The binder covers a helical surface of the Acb2/Tad1 hairpin domain-containing protein, where the aromatic side chains of F40 and F44 lie beside I51 and the acidic residues D37, D45 and D47 stand around them. K76, Q66, Y62 and F69 extend the same surface. No assay stands behind this note: the structures and the effects on binding are all computed by a model.

Target sequence: MENQHKKIKGYRDLSQQEINLMNKIKQHAEDTGKLLDEVFALRFDQDNDFITDNPNPDNITYDQVQESFRVLSIAKENLQQGYMWAVRSVALPETF

The binder is a nanobody, numbered here sequentially along the chain rather than by an antibody scheme.

Starting binder sequence: EVQLVESGGGLVQAGGSLRLSCVASGIIISDNVMAWYRQPPGNERDWVATILFSGTRYADSVKGRFTVSRDNAKNTLYLQMNSLEPEDTATYYCWDRNSRIWGQGTLVTVSS

Backbone model:
């Protein structure tokens, strides 16, 4: 059975230990996404009061909710990039 | 020029199903936080469902009956509505968190 050609150009053969570490990093990335979703869900619930013109019981202002979304988006982008670099640190592609 | 265009509304009997579509242009919907709202006749706009980065959330009144999803290849957000009740009668709106833009809405009427 011939599988010589699943190699992506510029990638070396990985050991089982390296594959396991990449999968573990990927699982942590997925868990981080779920954690960020919990924070986004909280802020969305608070923002919904402003969207529907209802009183907000948490005494949070519209501007505070928008600032929270802004910094959460920054966190998401930086963490996605961090996980990309963590995977690259194991995969070590031979080219750019 | 962000645009959201809803479609798929119509008249349906109670217990029936509909799938709403929201086609986006000017944004890429993958990994965005997007939501469905509805405005019953003569009432205020209510939240229905949200699609987050890795999960979904639903209003209690629709949980178990409605499913939000997206097709990144078509840049389209969906709302699958099952077991429809007359209380689901409303204009349904798609909303994008990043742009805070609304669509024009699509009317769903559920007859008893």
């Amino acid at each position: 059975m011939e599988n010589q050609h699943k190699k992506i150009k510029g990638y070396r053969d990985l050991s089982q230990q390296e594959i396991n570490l990449m999968n573990k990093i990927k699982q942590h990335a997925e868990d981080t996404g779920k954690l960020l979703d919990e924070v986004f869900a909280l802020r969305f619930d608070q923002d919904n009061d402003f969207i529907t013109d209802n009183p907000n019981p948490d005494n949070i202002t519209y501007d505070q909710v928008q600032e929270s979304f802004r910094v959460l988006s920054i966190a998401k982008e930086n963490l996605q990039q961090g996980y990309m670099w963590a995977v690259r640190s194991v995969a070590l592609p031979e080219t750019f | 020029e962000v645009q959201l265009v809803e479609s798929g509304g119509g008249l349906v009997q109670a217990g029936g199903s509909l799938r709403l579509s929201c086609v986006a242009s000017g944004i890429i919907i993958s990994d965005n936080v997007m939501a469905w709202y509805r405005q019953p006749p003569g009432n205020e706009r209510d939240w229905v469902a949200t699609i987050l980065f890795s999960g979904t959330r639903y209003a209690d009144s629709v949980k178990g009956r409605f499913t939000v999803s997206r097709d990144n290849a078509k840049n389209t957000l969906y709302l699958q509505m099952n077991s429809l009740e007359p209380e689901d009668t409303a204009t349904y709106y798609c909303w994008d968190r990043n742009s805070r833009i609304w669509g024009q809405g699509t009317l769903v009427t559920v007859s008893s």

In the starting design, A35, Y37, W47, T50 and W95 of the binder pack on the target's F44, and Y37, W95 and W102 reach I51. The CDR2 loop follows D37: F53, S54 and G55 each bond to it through their backbones. Two arginines pair with acids, R57 with D45 and R100 with D47. Each round below changes one or two binder residues in the best design so far.

The first round joins two mutations, G55Y in CDR2 and R97A in CDR3. Together, G55Y and R97A in the binder are expected to lower affinity for the target sharply. G55 bonds to the target's D37 through its backbone, while R97 hydrogen-bonds to Q66 and packs on F69. The model finds no reliable placement for the variant, so the fate of these contacts is unknown. A large ring in place of glycine may crowd the loop, and alanine gives up the arginine's reach, but the two effects cannot be separated. The starting design stands.

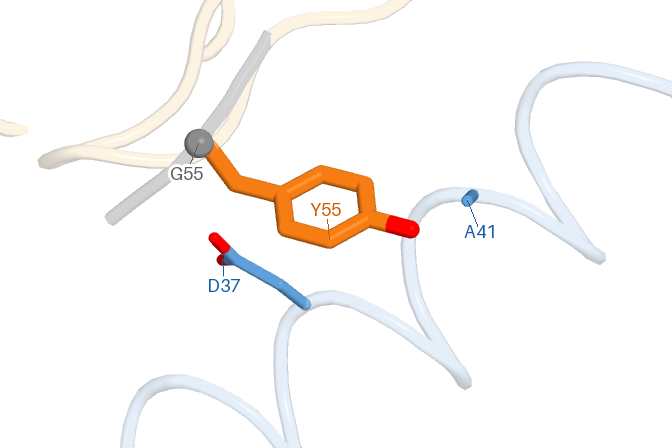
G55Y in the binder, laid onto the earlier design's pose, with the old side chain in gray, the new one in orange and the target's D37 and A41 in blue. Only one of the repeated predictions is pictured each time, with dashes for its possible hydrogen bonds; the text counts only contacts that most of the models share.

The second round makes one CDR2 mutation, L52Y. The L52Y variant's engagement with the target likely fades. L52 packs on the target's D37, with F40, A41 and F44 close by, and the model cannot place the tyrosine with confidence. One possible reason is that tyrosine brings a polar hydroxyl to a largely greasy spot. The mutation is dropped.

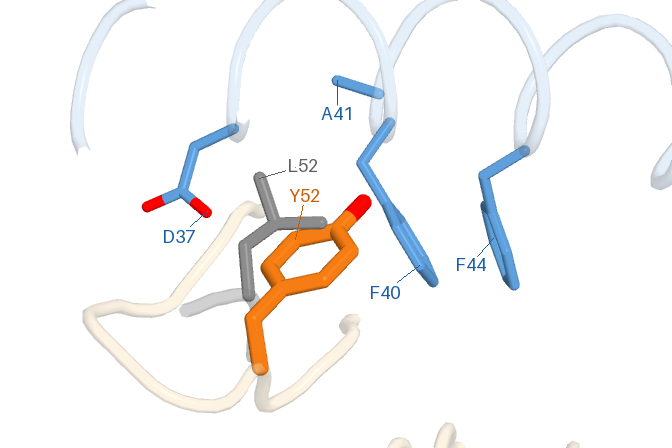
L52Y in the binder, with the target's D37, F40, A41 and F44.

The third round returns to position 55 with a smaller side chain, G55T. Against the best design so far, the G55T variant is predicted to lose on affinity. The glycine offers D37 only a backbone hydrogen bond, and what the threonine offers is unclear, since the variant has no dependable pose. The contacts therefore give no explanation, and G55 stays.

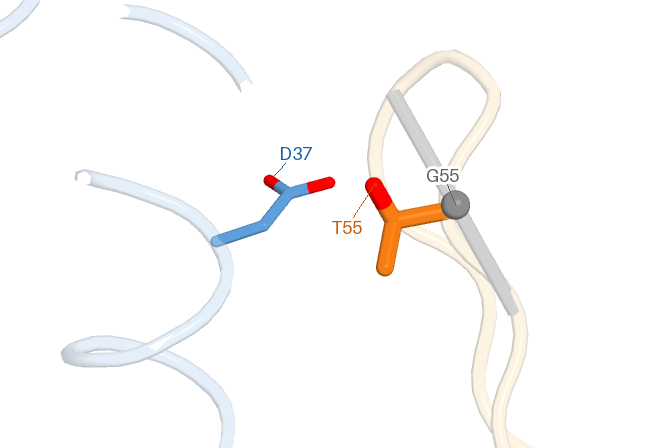
G55T in the binder, laid onto the earlier design's pose, with the target's D37.

The fourth round pairs A35S in CDR1 with S54R in CDR2. Variant A35S plus S54R, scored against the target: a large predicted loss in affinity. A35 packs on F44, and S54 bonds to D37 through both its backbone and its side chain. Neither replacement is placed reliably. Serine is more polar than alanine against an aromatic ring, and arginine brings positive charge near the target's K34; either could hurt, and the round does not say which does. Both mutations are set aside.

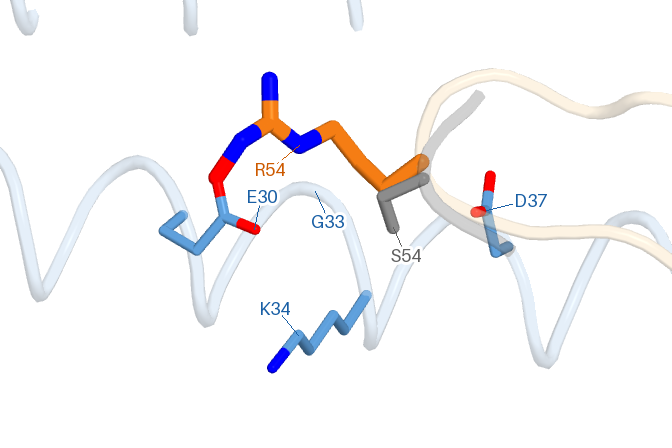
S54R in the binder, with the target's E30, G33, K34 and D37.

The fifth round combines F53H in CDR2 with R100W in CDR3. Together, F53H and R100W in the binder are expected to lower affinity for the target by a wide margin. F53 packs on F40 and K76 and bonds to D37 through its backbone; R100 forms a salt bridge with D47, hydrogen-bonds to Y62 and Q66, and packs on Y62. The new contacts cannot be read with confidence. Tryptophan has no charge to offer D47, a plausible part of the loss, though F53H may contribute as well. The starting design is kept.

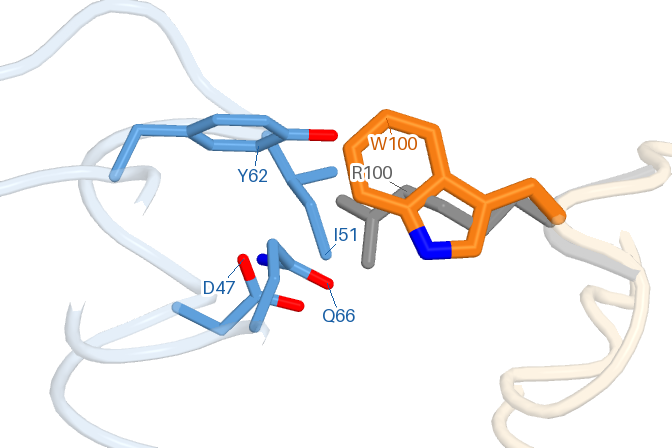
R100W in the binder, laid onto the earlier design's pose, with the target's D47, I51, Y62 and Q66.

The sixth round changes D31L in CDR1, at the edge of the interface. The D31L variant's engagement with the target likely fades. D31 makes only slight contact with the target's K76, and the leucine's position is uncertain. Losing a negative charge near a lysine may explain the result. D31 remains.

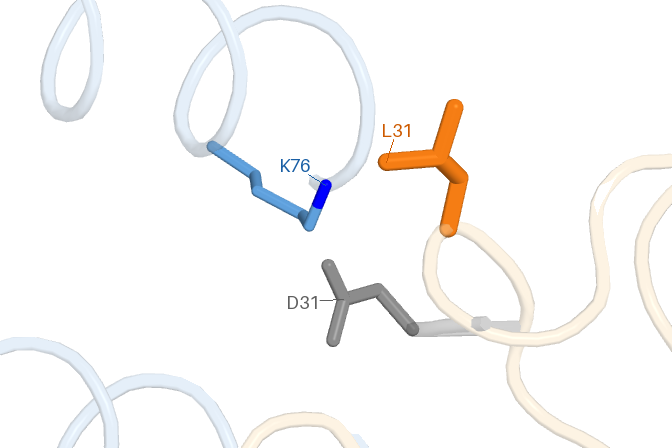
D31L in the binder, with the target's K76.

The seventh round makes S54H in CDR2. Against the best design so far, the S54H variant is predicted to win on affinity. Serine's side-chain hydrogen bond to D37 goes, but the backbone bond to D37 holds. The histidine side chain hydrogen-bonds to the backbone of G33 and packs on G33 and K34. Its larger surface probably accounts for the gain. S54H is carried forward, and later rounds build on it.

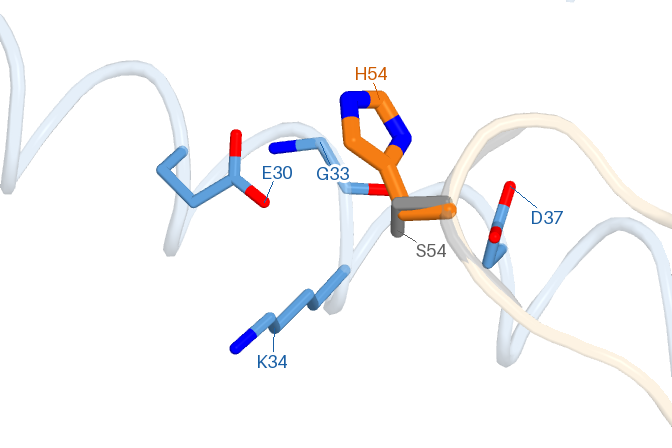
S54H in the binder, with the target's E30, G33, K34 and D37.

The eighth round pairs F53E in CDR2 with R97M in CDR3. Variant F53E plus R97M, scored against the target: a large predicted loss in affinity. E53 gains a salt bridge with K76 but gives up the phenylalanine's packing on F40 and its backbone bond to D37. M97 packs on F40 and F69 yet loses the hydrogen bond to Q66. Elsewhere, A35 and Y37 no longer pack on F44, and H54 loses its bond to the G33 backbone. The new charge pair apparently does not repay these losses, whose source the pairing leaves open. The design with H54 stays.

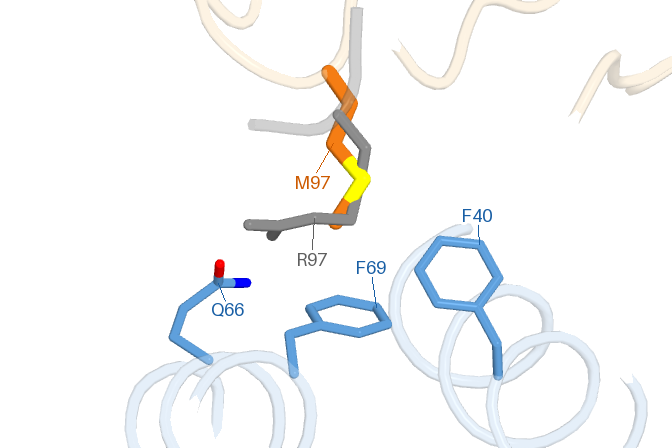
R97M in the binder, with the target's F40, Q66 and F69.

The ninth round makes L52F in CDR2. The mutation L52F in the binder is expected to leave affinity for the target about intact. In the current design L52 packs on D37, F40 and A41; F52 keeps all three and adds F44, while the binder's R57 gains a hydrogen bond to the backbone of A41. One greasy side chain seems to serve here about as well as the other. L52 is retained.

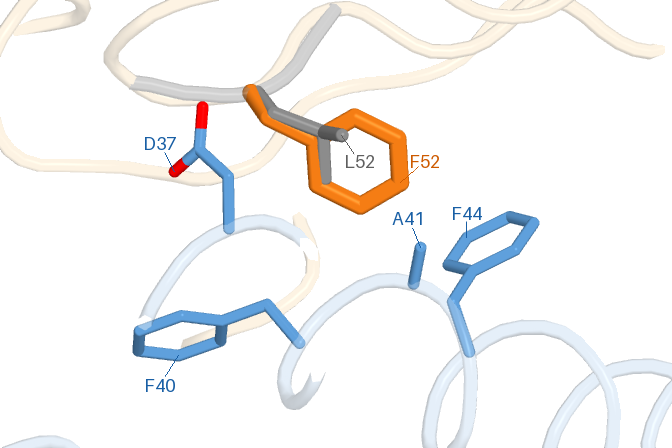
L52F in the binder, with the target's D37, F40, A41 and F44.

The tenth round tries G55T again, now beside H54 instead of S54. The G55T variant's engagement with the target likely intensifies. T55 keeps the backbone bond to D37 and adds a side-chain hydrogen bond and packing on the same residue. V33 now also packs on F44 and R97 forms a salt bridge with D47, although H54 loses its bond to the G33 backbone. The extra hold on D37 may explain the gain. The same mutation is predicted to hurt beside S54, so its value seems to depend on its neighbor. T55 joins H54 in the best design so far.

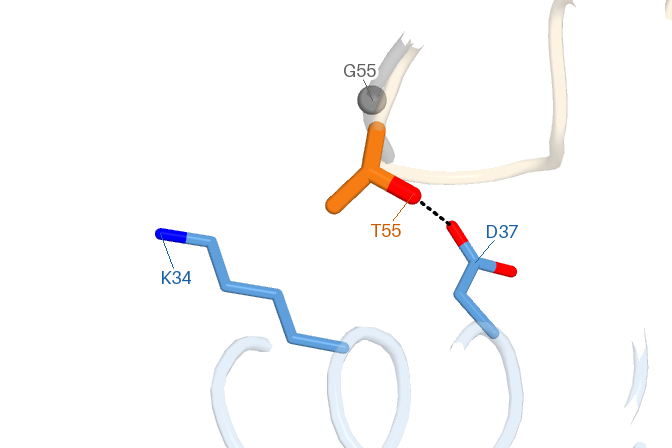
G55T in the binder, with the target's K34 and D37.

The eleventh round makes L52Q. Against the best design so far, the L52Q variant is predicted to lose on affinity by a wide margin. The leucine's packing on D37, F40 and A41 is replaced by a side chain the model cannot settle. Glutamine's polar amide is probably a poor match for F40 and A41. L52 stays.

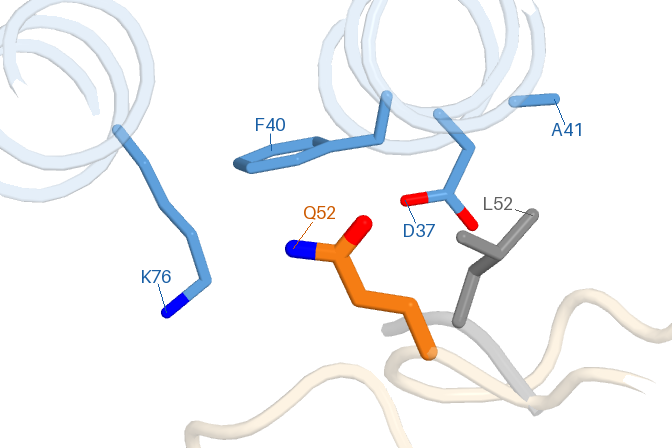
L52Q in the binder, laid onto the earlier design's pose, with the target's D37, F40, A41 and K76.

The twelfth round joins T55N in CDR2 and R100Y in CDR3. Variant T55N plus R100Y, scored against the target: a large predicted loss in affinity. T55 holds D37 through backbone and side chain, and R100 holds D47, Y62 and Q66; neither new residue has a trustworthy pose. Tyrosine cannot replace the arginine's charge opposite D47, which may matter, but the share due to T55N is unknown. Neither mutation is kept.

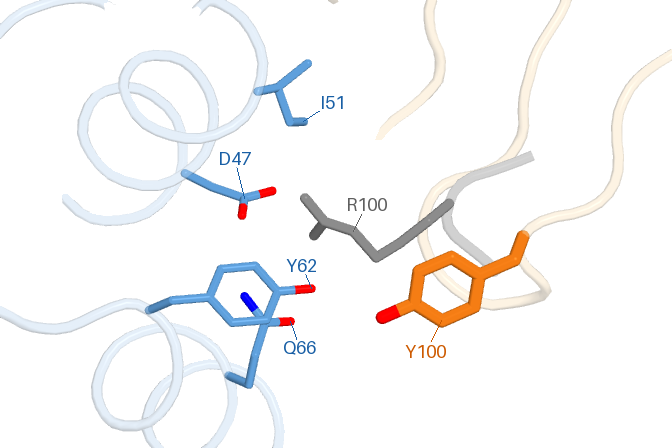
R100Y in the binder, with the target's D47, I51, Y62 and Q66.

The thirteenth round pairs V33I in CDR1 with R97N in CDR3. Together, V33I and R97N in the binder are expected to raise affinity for the target. I33 packs on F40 and F44, as valine does. N97 gives up the salt bridge with D47 and the hydrogen bond to Q66, keeps F69 and adds packing on F44. Y37 gains T52, while R100 loses its bond to Q66. R100 still pairs with D47, which may make the second arginine dispensable. The gain cannot be assigned to either mutation, and both are carried forward.

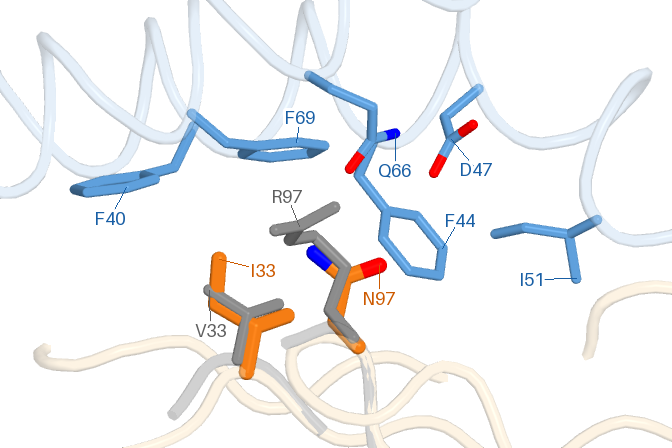
V33I and R97N in the binder, with the target's F40, F44, D47, I51, Q66 and F69.

The fourteenth round makes F53P in CDR2. The F53P variant's engagement with the target likely fades badly. P53 keeps only slight contact with D37 and K76, losing the packing on F40 and the backbone bond to D37. W47 also comes away from F44, and T55 loses its side-chain bond to D37. Proline lacks the aromatic ring that covers F40, a likely cause. F53 remains.

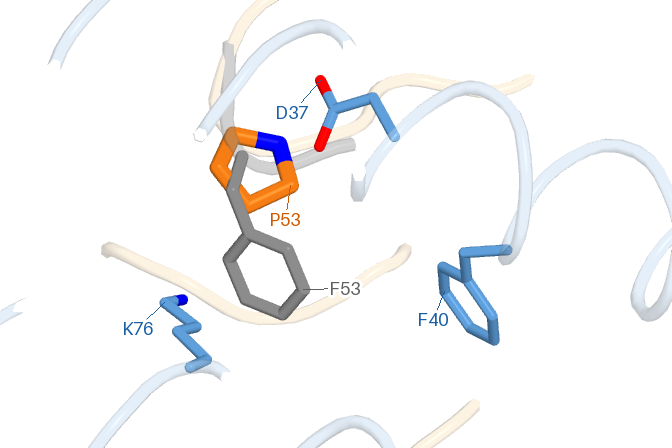
F53P in the binder, with the target's D37, F40 and K76.

The fifteenth round makes L52I. Against the best design so far, the L52I variant is predicted to lose on affinity. Isoleucine packs on the same D37, F40 and A41 as leucine, so the contacts do not explain the drop. The difference may lie in the shape of the side chain. L52 is kept.

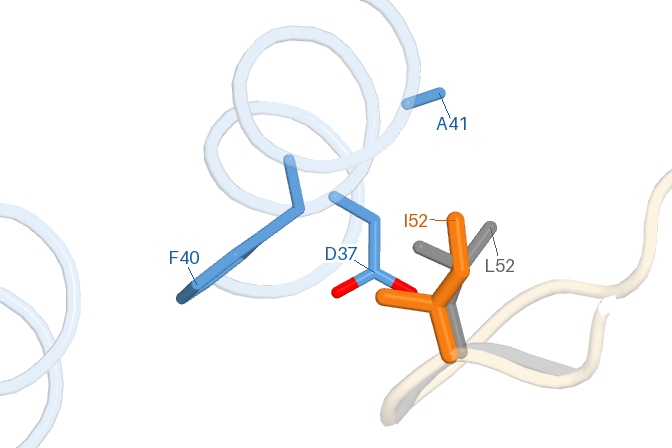
L52I in the binder, with the target's D37, F40 and A41.

The sixteenth round makes H54Y. Variant H54Y, scored against the target: about no predicted change in affinity. Y54 keeps the backbone bond to D37 and the packing on G33 and K34, and adds packing on E30 and D37. The added contacts bring no clear benefit, and H54 stays.

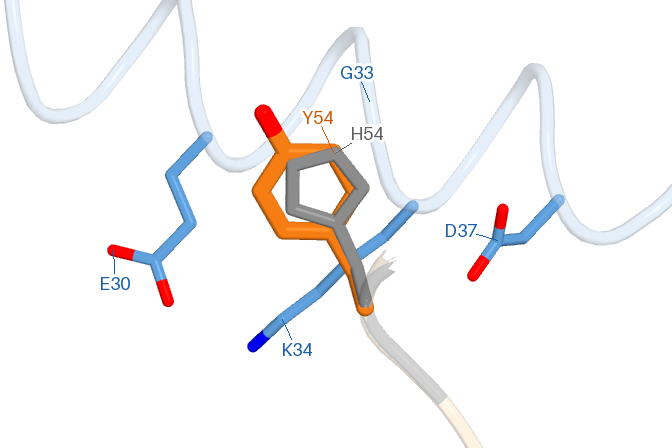
H54Y in the binder, with the target's E30, G33, K34 and D37.

The overall best is therefore the design from the thirteenth round, which carries V33I, S54H, G55T and R97N and is predicted to bind far better than the start.

Final binder sequence: EVQLVESGGGLVQAGGSLRLSCVASGIIISDNIMAWYRQPPGNERDWVATILFHTTRYADSVKGRFTVSRDNAKNTLYLQMNSLEPEDTATYYCWDNNSRIWGQGTLVTVSS

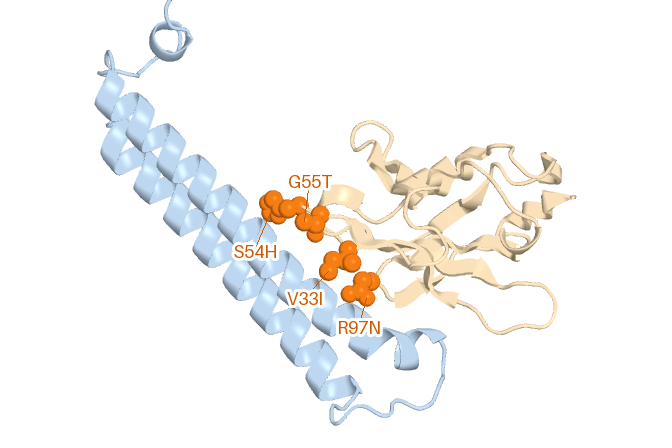
The whole final complex, with the target in pale blue, the binder in pale orange and the side chains that differ from the start as orange spheres.

The predictions favor a binder that lays a greasy, aromatic face on F40, F44 and I51 and answers the acids around them. Position 52 wants leucine or phenylalanine; polar tyrosine and glutamine fare worse, and so does isoleucine. Position 53 wants phenylalanine over F40 and K76: proline alone is costly, and histidine and glutamate fail in company with other mutations. Position 54 suits a flat ring, histidine or tyrosine, against G33 and K34. Threonine at 55 helps hold D37, but only with histidine at 54 beside it. Arginine at 100 is best left facing D47 and Y62, although both of its replacements are tried alongside other changes. Position 97 tolerates asparagine when isoleucine is at 33, and the acid at 31, near K76, is worth keeping. What to avoid is polar groups against the greasy patch and the loss of positive charge opposite D47.